Designing a nanobody against UPF0102 protein ACGLYG10_2655

The surface this nanobody covers on its target, the Actinomyces UPF0102 protein ACGLYG10_2655, is a helix lined with valine, alanine and threonine, together with the loop that follows it and a separate loop from earlier in the chain.

Target sequence: MQPAPTTTPTDPRRLIGQRGEAIAAHYLSDSGWRILDRNWRPGPCLRGEVDIVALQPHPDGLGTLVIVEVKTRTSAVAGPPAEAVDARKLARLRTLAVAWAATHPVPHAGLRLDVVSVQLRAGRPALLRHHRGVGD

Starting nanobody, 113 residues: QVQLQESGGGLVQAGGSLRLSCAASGNISSIGTSGWYRQAPGKEREFVAAITRGGLTAYADSVKGRFTISRDNAKNTVYLQMNSLKPEDTAVYYCASGGPRYWGQGTQVTVSS

In silico complex, binder last:
Amino acid sequence: MQPAPTTTPTDPRRLIGQRGEAIAAHYLSDSGWRILDRNWRPGPCLRGEVDIVALQPHPDGLGTLVIVEVKTRTSAVAGPPAEAVDARKLARLRTLAVAWAATHPVPHAGLRLDVVSVQLRAGRPALLRHHRGVGD
Amino acid sequence: QVQLQESGGGLVQAGGSLRLSCAASGNISSIGTSGWYRQAPGKEREFVAAITRGGLTAYADSVKGRFTISRDNAKNTVYLQMNSLKPEDTAVYYCASGGPRYWGQGTQVTVSS
């Protein structure tokens, strides 16, 4: 017997975003990355949110701390490439990355910003693209 | 172990400037990120600014454009240049390193109107 629906409707965009983030996190874990944090907010003194914080392992040393922005859509939208991040968003993400590193005791040799785009497709596996080092 | 020693605090009029220093000693090779935090009376300690070993910086929104964090690798010292100080910047300022595992004892900054 399935539970009854809730009386409060869930925003469909929130559900789409949550599924995209779960797919991205699974992909990163399958790639050998360690997921350190999700949906992180630094508190009231610094605005913004980080979708995923992960450690990319390096065989011979400390790994790279990677802030991953996840972009989820349900269509093959014509427009800017998924890896395109405007300068203000990029600066914000860079600030959040350093702030996370300053508040969490995780050894790392480098720090990078990545974008993972997820296209959800009805009845088919999602398409995922991983864009490394955006704004370098 | 890492020891951190802050200096440069004091009393200054609004609009003035101060430069804080944080000298590190001990096993500093393991430190990737260093930062400044502050705590006003009756408030929680809050993030101010941080700098990575590679020179990337981050600032709290309330200090961006007024404060500048920097480092001198030869002296193992991190600086916080504070310009255009306001009474709401009054706090004990703490240096922290190692994400933050190591803390200094704090230096008082008081900004009078």

Numbering runs sequentially along each chain, without an antibody scheme. At the start, the binder's Thr33 in CDR1 (the first hypervariable loop) rests on target Ala101 and Ala102, while Thr52 and Ala58 in CDR2 meet target Val98. In CDR3, Gly99 shares a backbone hydrogen bond with target His104, and Pro100 lies against target Thr103. Framework Asp61 reaches the separate loop, forming a salt bridge with target Arg47.

Every structure and effect on binding here is computed, not measured. Each round makes substitutions in the template, the best design so far.

Round 1. Problem: Is L56M, in CDR2, a gain-of-affinity substitution? Solution: No, predicted affinity is about the same. Leucine only grazes target Arg94, Val98 and Leu111, whereas the longer, flexible methionine settles against them. The closer contact brings no evident benefit, so the template keeps Leu56.

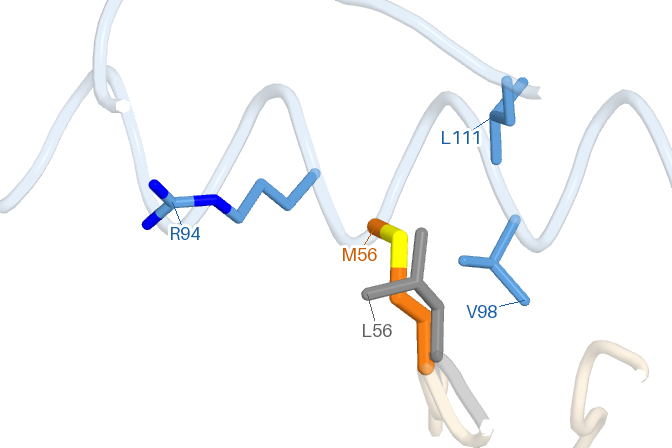
L56M beside target Arg94, Val98 and Leu111, with the old side chain gray, the new one orange and target residues blue. In every panel, a dashed line is a polar contact in that particular model; the description keeps to bonds found in a majority of the models.

Round 2. Problem: Would G99M, in CDR3, be a gain or a loss for binding? Solution: A predicted loss. Glycine bonds to the backbone of target His104, but the methionine variant cannot be placed reliably. A long side chain may not fit where the backbones come so close.

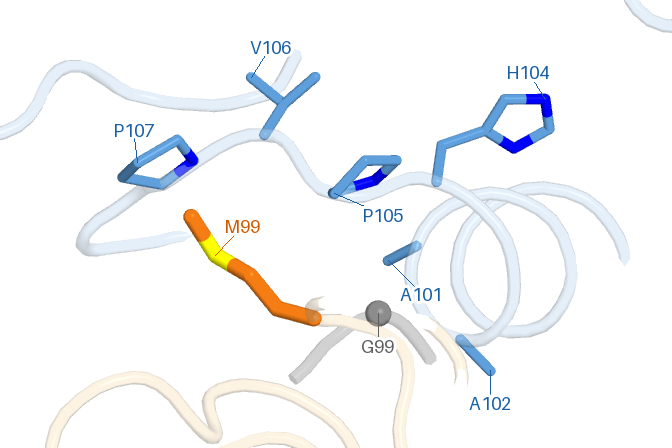
G99M with target Ala101, Ala102 and His104 through Pro107.

Round 3. Problem: Would the A50W variant outcompete the template for the target? Solution: No, it is predicted to lose. Ala50 in CDR2 lightly touches target Val98 and Ala102, and with tryptophan the binding arrangement becomes uncertain. Any gap beside the helix is probably too small for so large a ring system.

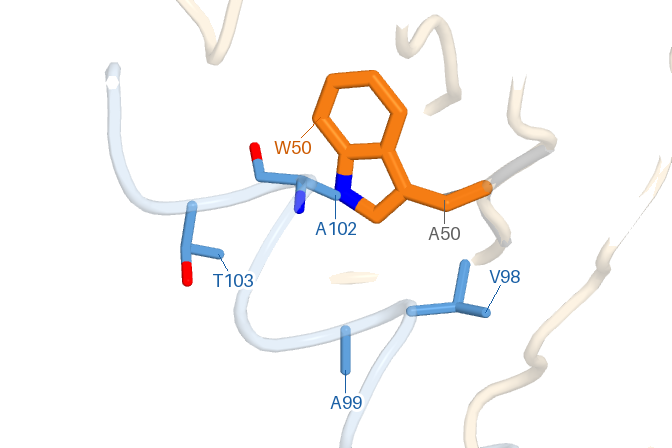
A50W, overlaid on the template's pose, with target Val98, Ala99, Ala102 and Thr103.

Round 4. Problem: Does P100H make this nanobody a weaker binder? Solution: Yes, weaker in the prediction. Pro100 sits against target Thr103, while the histidine variant has no dependable pose. A polar ring may be a poor replacement for proline's nonpolar surface.

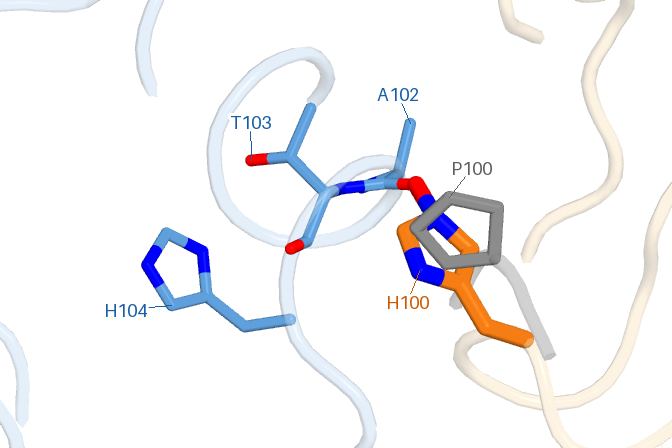
P100H with target Ala102, Thr103 and His104.

Round 5. Problem: Is T52Y, in CDR2, a substitution that raises affinity? Solution: Yes, predicted affinity improves greatly. Threonine contacts target Val98; tyrosine keeps that contact, extends to Ala101, His108 and Leu111, and hydrogen-bonds to His108. Binder Arg53 also gains a hydrogen bond to the backbone of target Ala109. A broad ring with a polar tip seems well suited to this mostly nonpolar patch edged by histidine. Tyr52 joins the template.

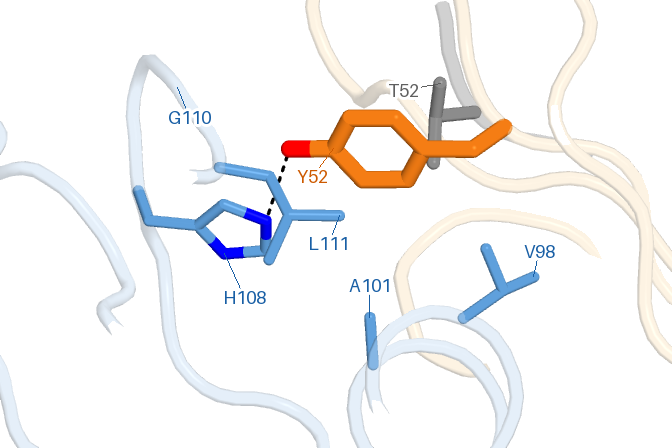
T52Y with target Val98, Ala101, His108 and Leu111.

Round 6. Problem: Would T33M, in CDR1, be a gain or a loss? Solution: A large loss of predicted binding. The compact threonine fits against target Ala101 and Ala102, whereas methionine leaves the complex without a trustworthy model. These alanines probably bring the helix too near for a longer side chain.

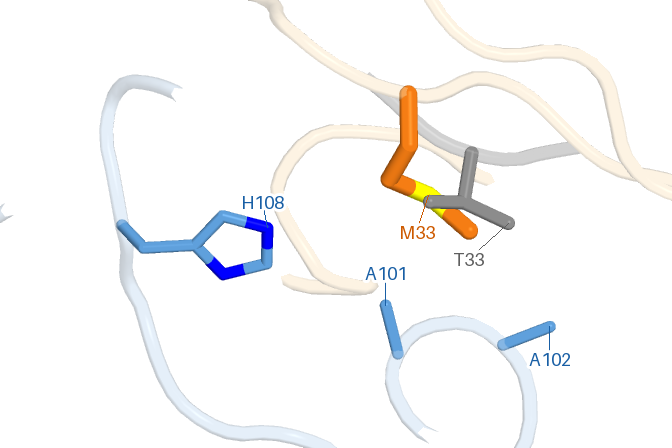
T33M with target Ala101, Ala102 and His108.

Round 7. Problem: Would a variant with both G98D and P100I in CDR3 outcompete the template? Solution: Yes, it is predicted to. Asp98 only brushes target Pro105, as glycine does, and Ile100 takes over proline's contact with target Thr103. Meanwhile, binder Asp61 loses its packing against target Leu46, and binder Gly99 its bond to target His104. The contacts do not explain the gain, and neither substitution can be credited alone. Both enter the template.

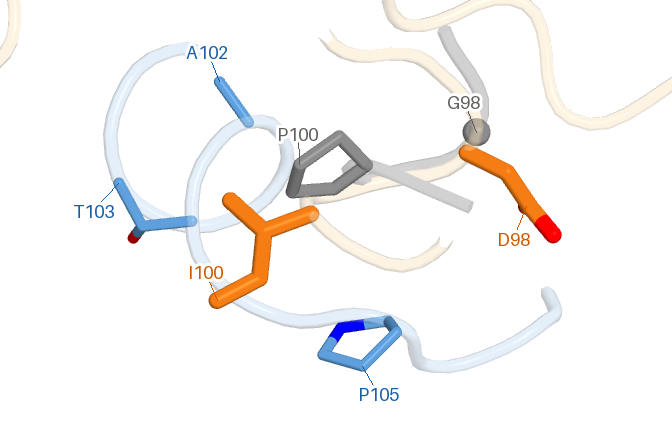
G98D and P100I with target Ala102, Thr103 and Pro105.

Round 8. Problem: Might R101V, in CDR3, weaken binding? Solution: Yes, modelled binding is far weaker. Arginine hydrogen-bonds to the backbone of target Pro105, while valine merely skims Pro107. Binder Leu56 gains contact with target Arg94, but binder Thr33 and Tyr52 lose their packing against target Ala101, as does binder Phe47 against target Cys45. Removing the long, polar side chain appears to shift the wider interface.

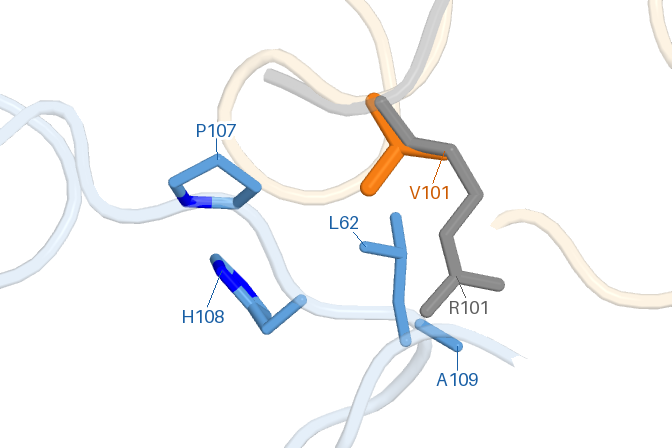
R101V, with the template overlaid on the new pose, near target Leu62, Pro107, His108 and Ala109.

Round 9. Problem: Is R101F a gain-of-affinity substitution? Solution: No, computed affinity falls sharply, and the variant's position on the target is uncertain. Phenylalanine is large, but its ring cannot make arginine's hydrogen bond to target Pro105. Together with the valine result, this suggests that nonpolar bulk is no substitute, and Arg101 stays.

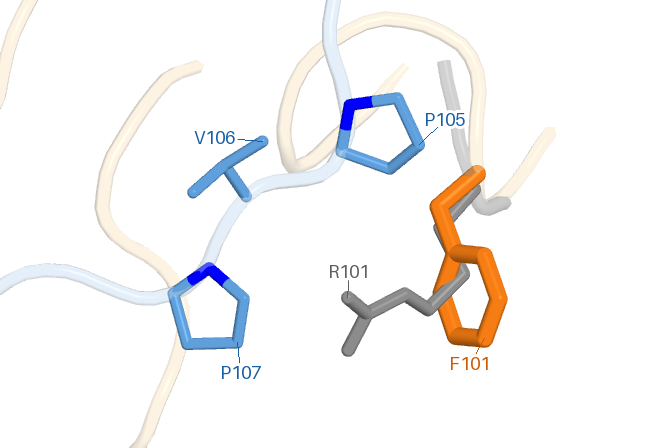
R101F, overlaid on the template's pose, with target Pro105, Val106 and Pro107.

Round 10. Problem: Would T33Y in CDR1 plus D98L in CDR3 be a gain or a loss? Solution: A large predicted loss. In the template, Thr33 rests on target Ala101 and Ala102, and Asp98 grazes target Pro105; the variant yields no reliable contacts. Crowding at binder position 33 would agree with round 6, though the two effects cannot be separated.

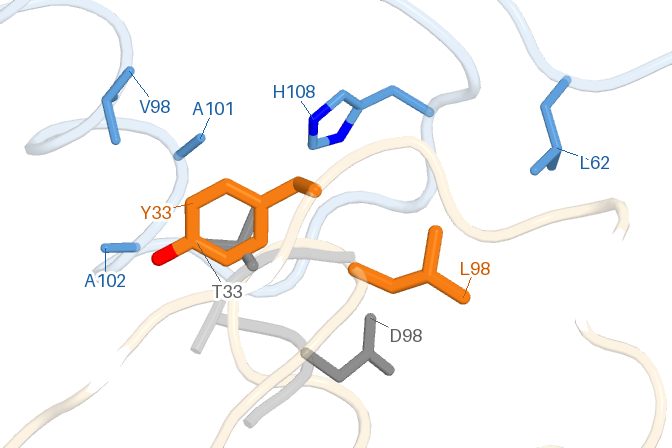
T33Y and D98L with target Leu62, Val98, Ala101, Ala102 and His108.

Round 11. Problem: Would the I31W variant outcompete the template? Solution: Plausibly not; they are predicted to be evenly matched. Ile31 in CDR1 hardly reaches target Leu62 and His108. Tryptophan lies along the target loop from Pro105 to His108, and binder Asp61 regains contact with target Leu46. The contacts leave the tie unexplained, and Ile31 stays.

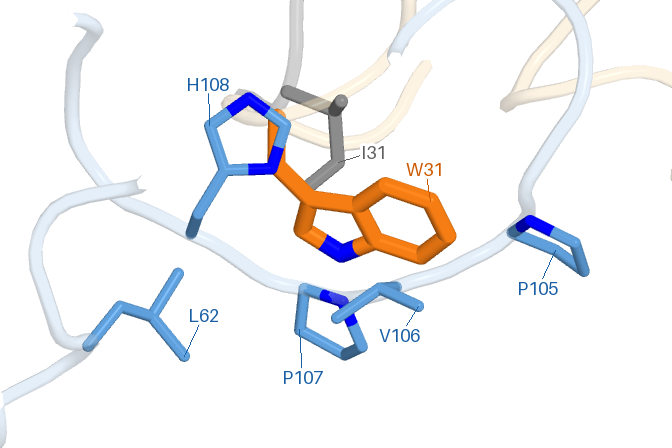
I31W with target Leu62 and Pro105 through His108.

Round 12. Problem: Does I31F make for a weaker binder? Solution: Not weaker, just about equivalent in the prediction. Phenylalanine replaces isoleucine's glancing contacts by covering the same loop as tryptophan, and binder Asp61 picks up a salt bridge to target Arg47. Neither ring brings an advantage, which suggests that covering this loop is worth little. The template is unchanged.

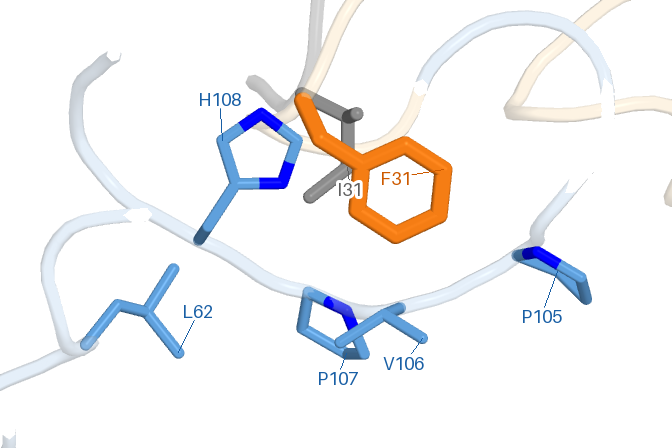
I31F with target Leu62 and Pro105 through His108.

Round 13. Problem: Does G99S, in CDR3, raise affinity? Solution: Yes, predicted affinity improves. In the current template, glycine only brushes the end of the target helix and the adjoining loop. Serine hydrogen-bonds to the backbone of target Ala101 and nestles against Ala102 and Pro105. Elsewhere, binder Glu46 replaces Phe47 against target Cys45. A small hydroxyl side chain seems to suit this tight space, and Ser99 is carried forward.

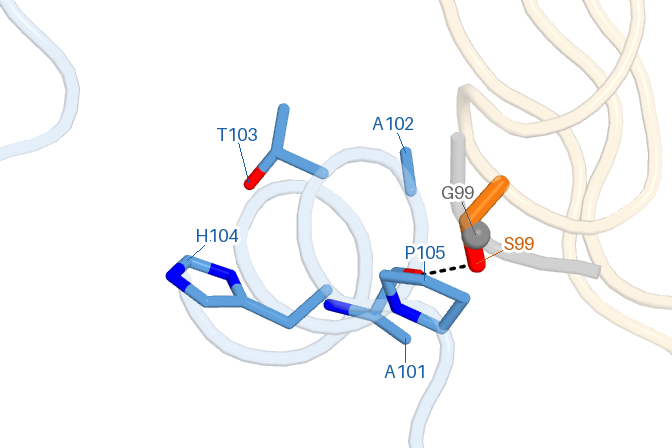
G99S with target Ala101 through Pro105.

Round 14. Problem: Would S99T be a gain or a loss for binding? Solution: A loss, as computed. Threonine contacts target Ala102, His104 and Pro105 but lacks serine's bond to the Ala101 backbone. Its extra methyl group may keep the hydroxyl from lining up.

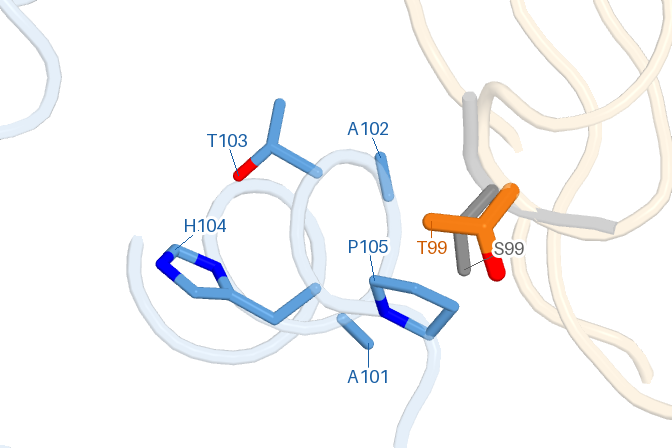
S99T with target Ala101 through Pro105.

Round 15. Problem: Would the L56R variant beat the template to the target? Solution: No, it is expected to lose by a wide margin. Leu56 in CDR2 now leans on target Val98, while the arginine variant finds no convincing placement. Since methionine is tolerated in round 1, the likely trouble is a positive charge beside a nonpolar patch and target Arg94.

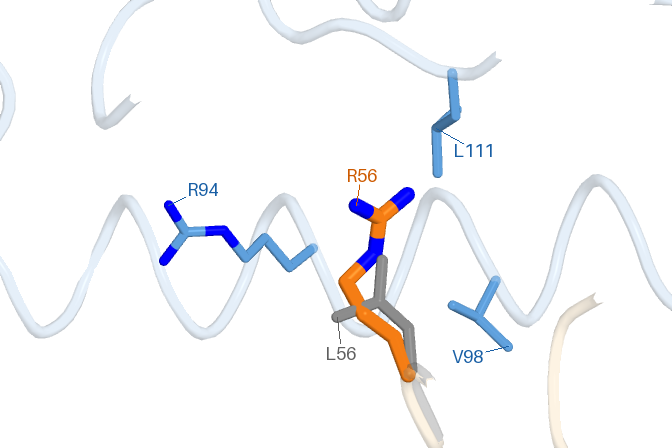
L56R, overlaid on the template's pose, with target Arg94, Val98 and Leu111.

Round 16. Problem: Do Y52R and I100T together weaken the binder? Solution: Yes, predicted binding is weaker. Arg52 keeps the contacts with target Val98 and Leu111 and the hydrogen bond to His108, but loses tyrosine's packing against Ala101 and His108. Thr100 only grazes target Ala102 and Thr103, whereas isoleucine sits against Thr103. Binder Arg53 also loses a bond to the target His108 backbone. Reduced packing at either position could contribute.

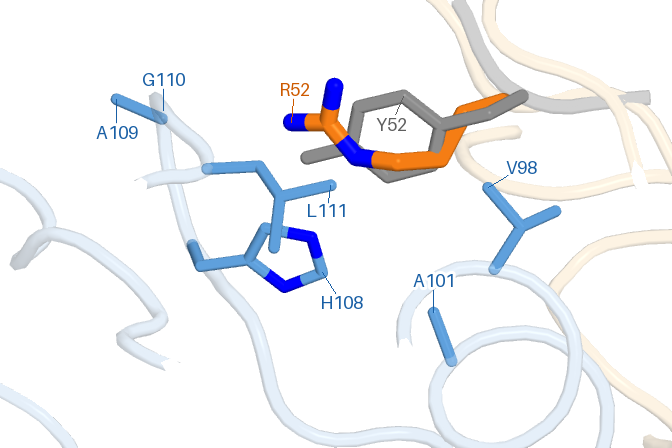
Y52R with target Val98, Ala101 and His108 through Leu111.

Round 17. Problem: Is S99I with R101I, both in CDR3, a gain-of-affinity pair? Solution: No, predicted affinity drops steeply, and no pose can be trusted. In the template, Ser99 bonds to the backbone of target Ala101, while Arg101 now only skims target Pro105. Isoleucine is branched and nonpolar, and earlier rounds suggest that either position could object to it.

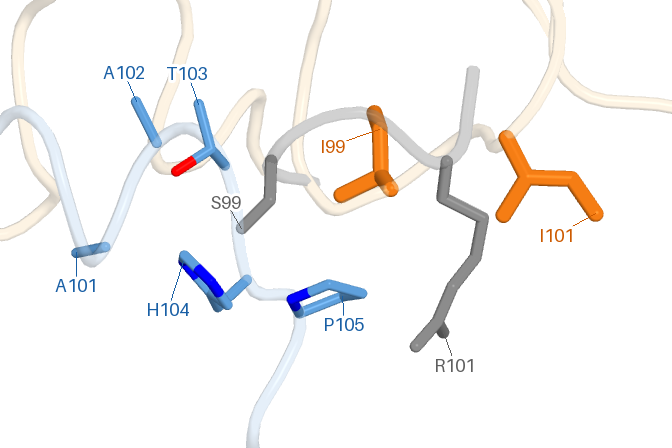
S99I and R101I, overlaid on the template's pose, with target Ala101 through Pro105.

The best design is the template from round 13, carrying T52Y, G98D, G99S and P100I. It is predicted to bind far better than the starting nanobody, and its interface is modelled with confidence.

Final sequence: QVQLQESGGGLVQAGGSLRLSCAASGNISSIGTSGWYRQAPGKEREFVAAIYRGGLTAYADSVKGRFTISRDNAKNTVYLQMNSLKPEDTAVYYCASDSIRYWGQGTQVTVSS

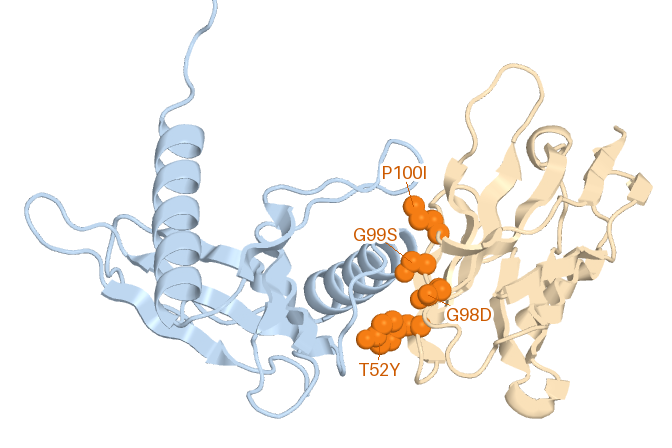
The final complex, with the target pale blue, the binder pale orange and side chains that differ from the start as orange spheres.

What does this target want from a binder? Above all, the predictions favor tyrosine at binder position 52, spanning target Val98, Ala101 and Leu111 and bonding to His108. Close to the helix, they favor compact side chains: threonine at binder position 33, and serine at 99, where it can bond to the target backbone. Nonpolar residues appear to suit binder positions 56 and 100, although Ile100 shows its benefit only in company with Asp98. Binder Arg53 and Asp61 supply polar contacts to the target's loops, and Arg101 is preferred over the nonpolar replacements tried.

The predictions argue against bulk at binder positions 33, 50 and 99 and against positive charge at 56, though most of those variants lack a reliable pose, so the reasons remain inferences. Extra contact alone is not enough: aromatic rings at binder position 31 and methionine at 56 touch more of the target while leaving predicted binding about the same.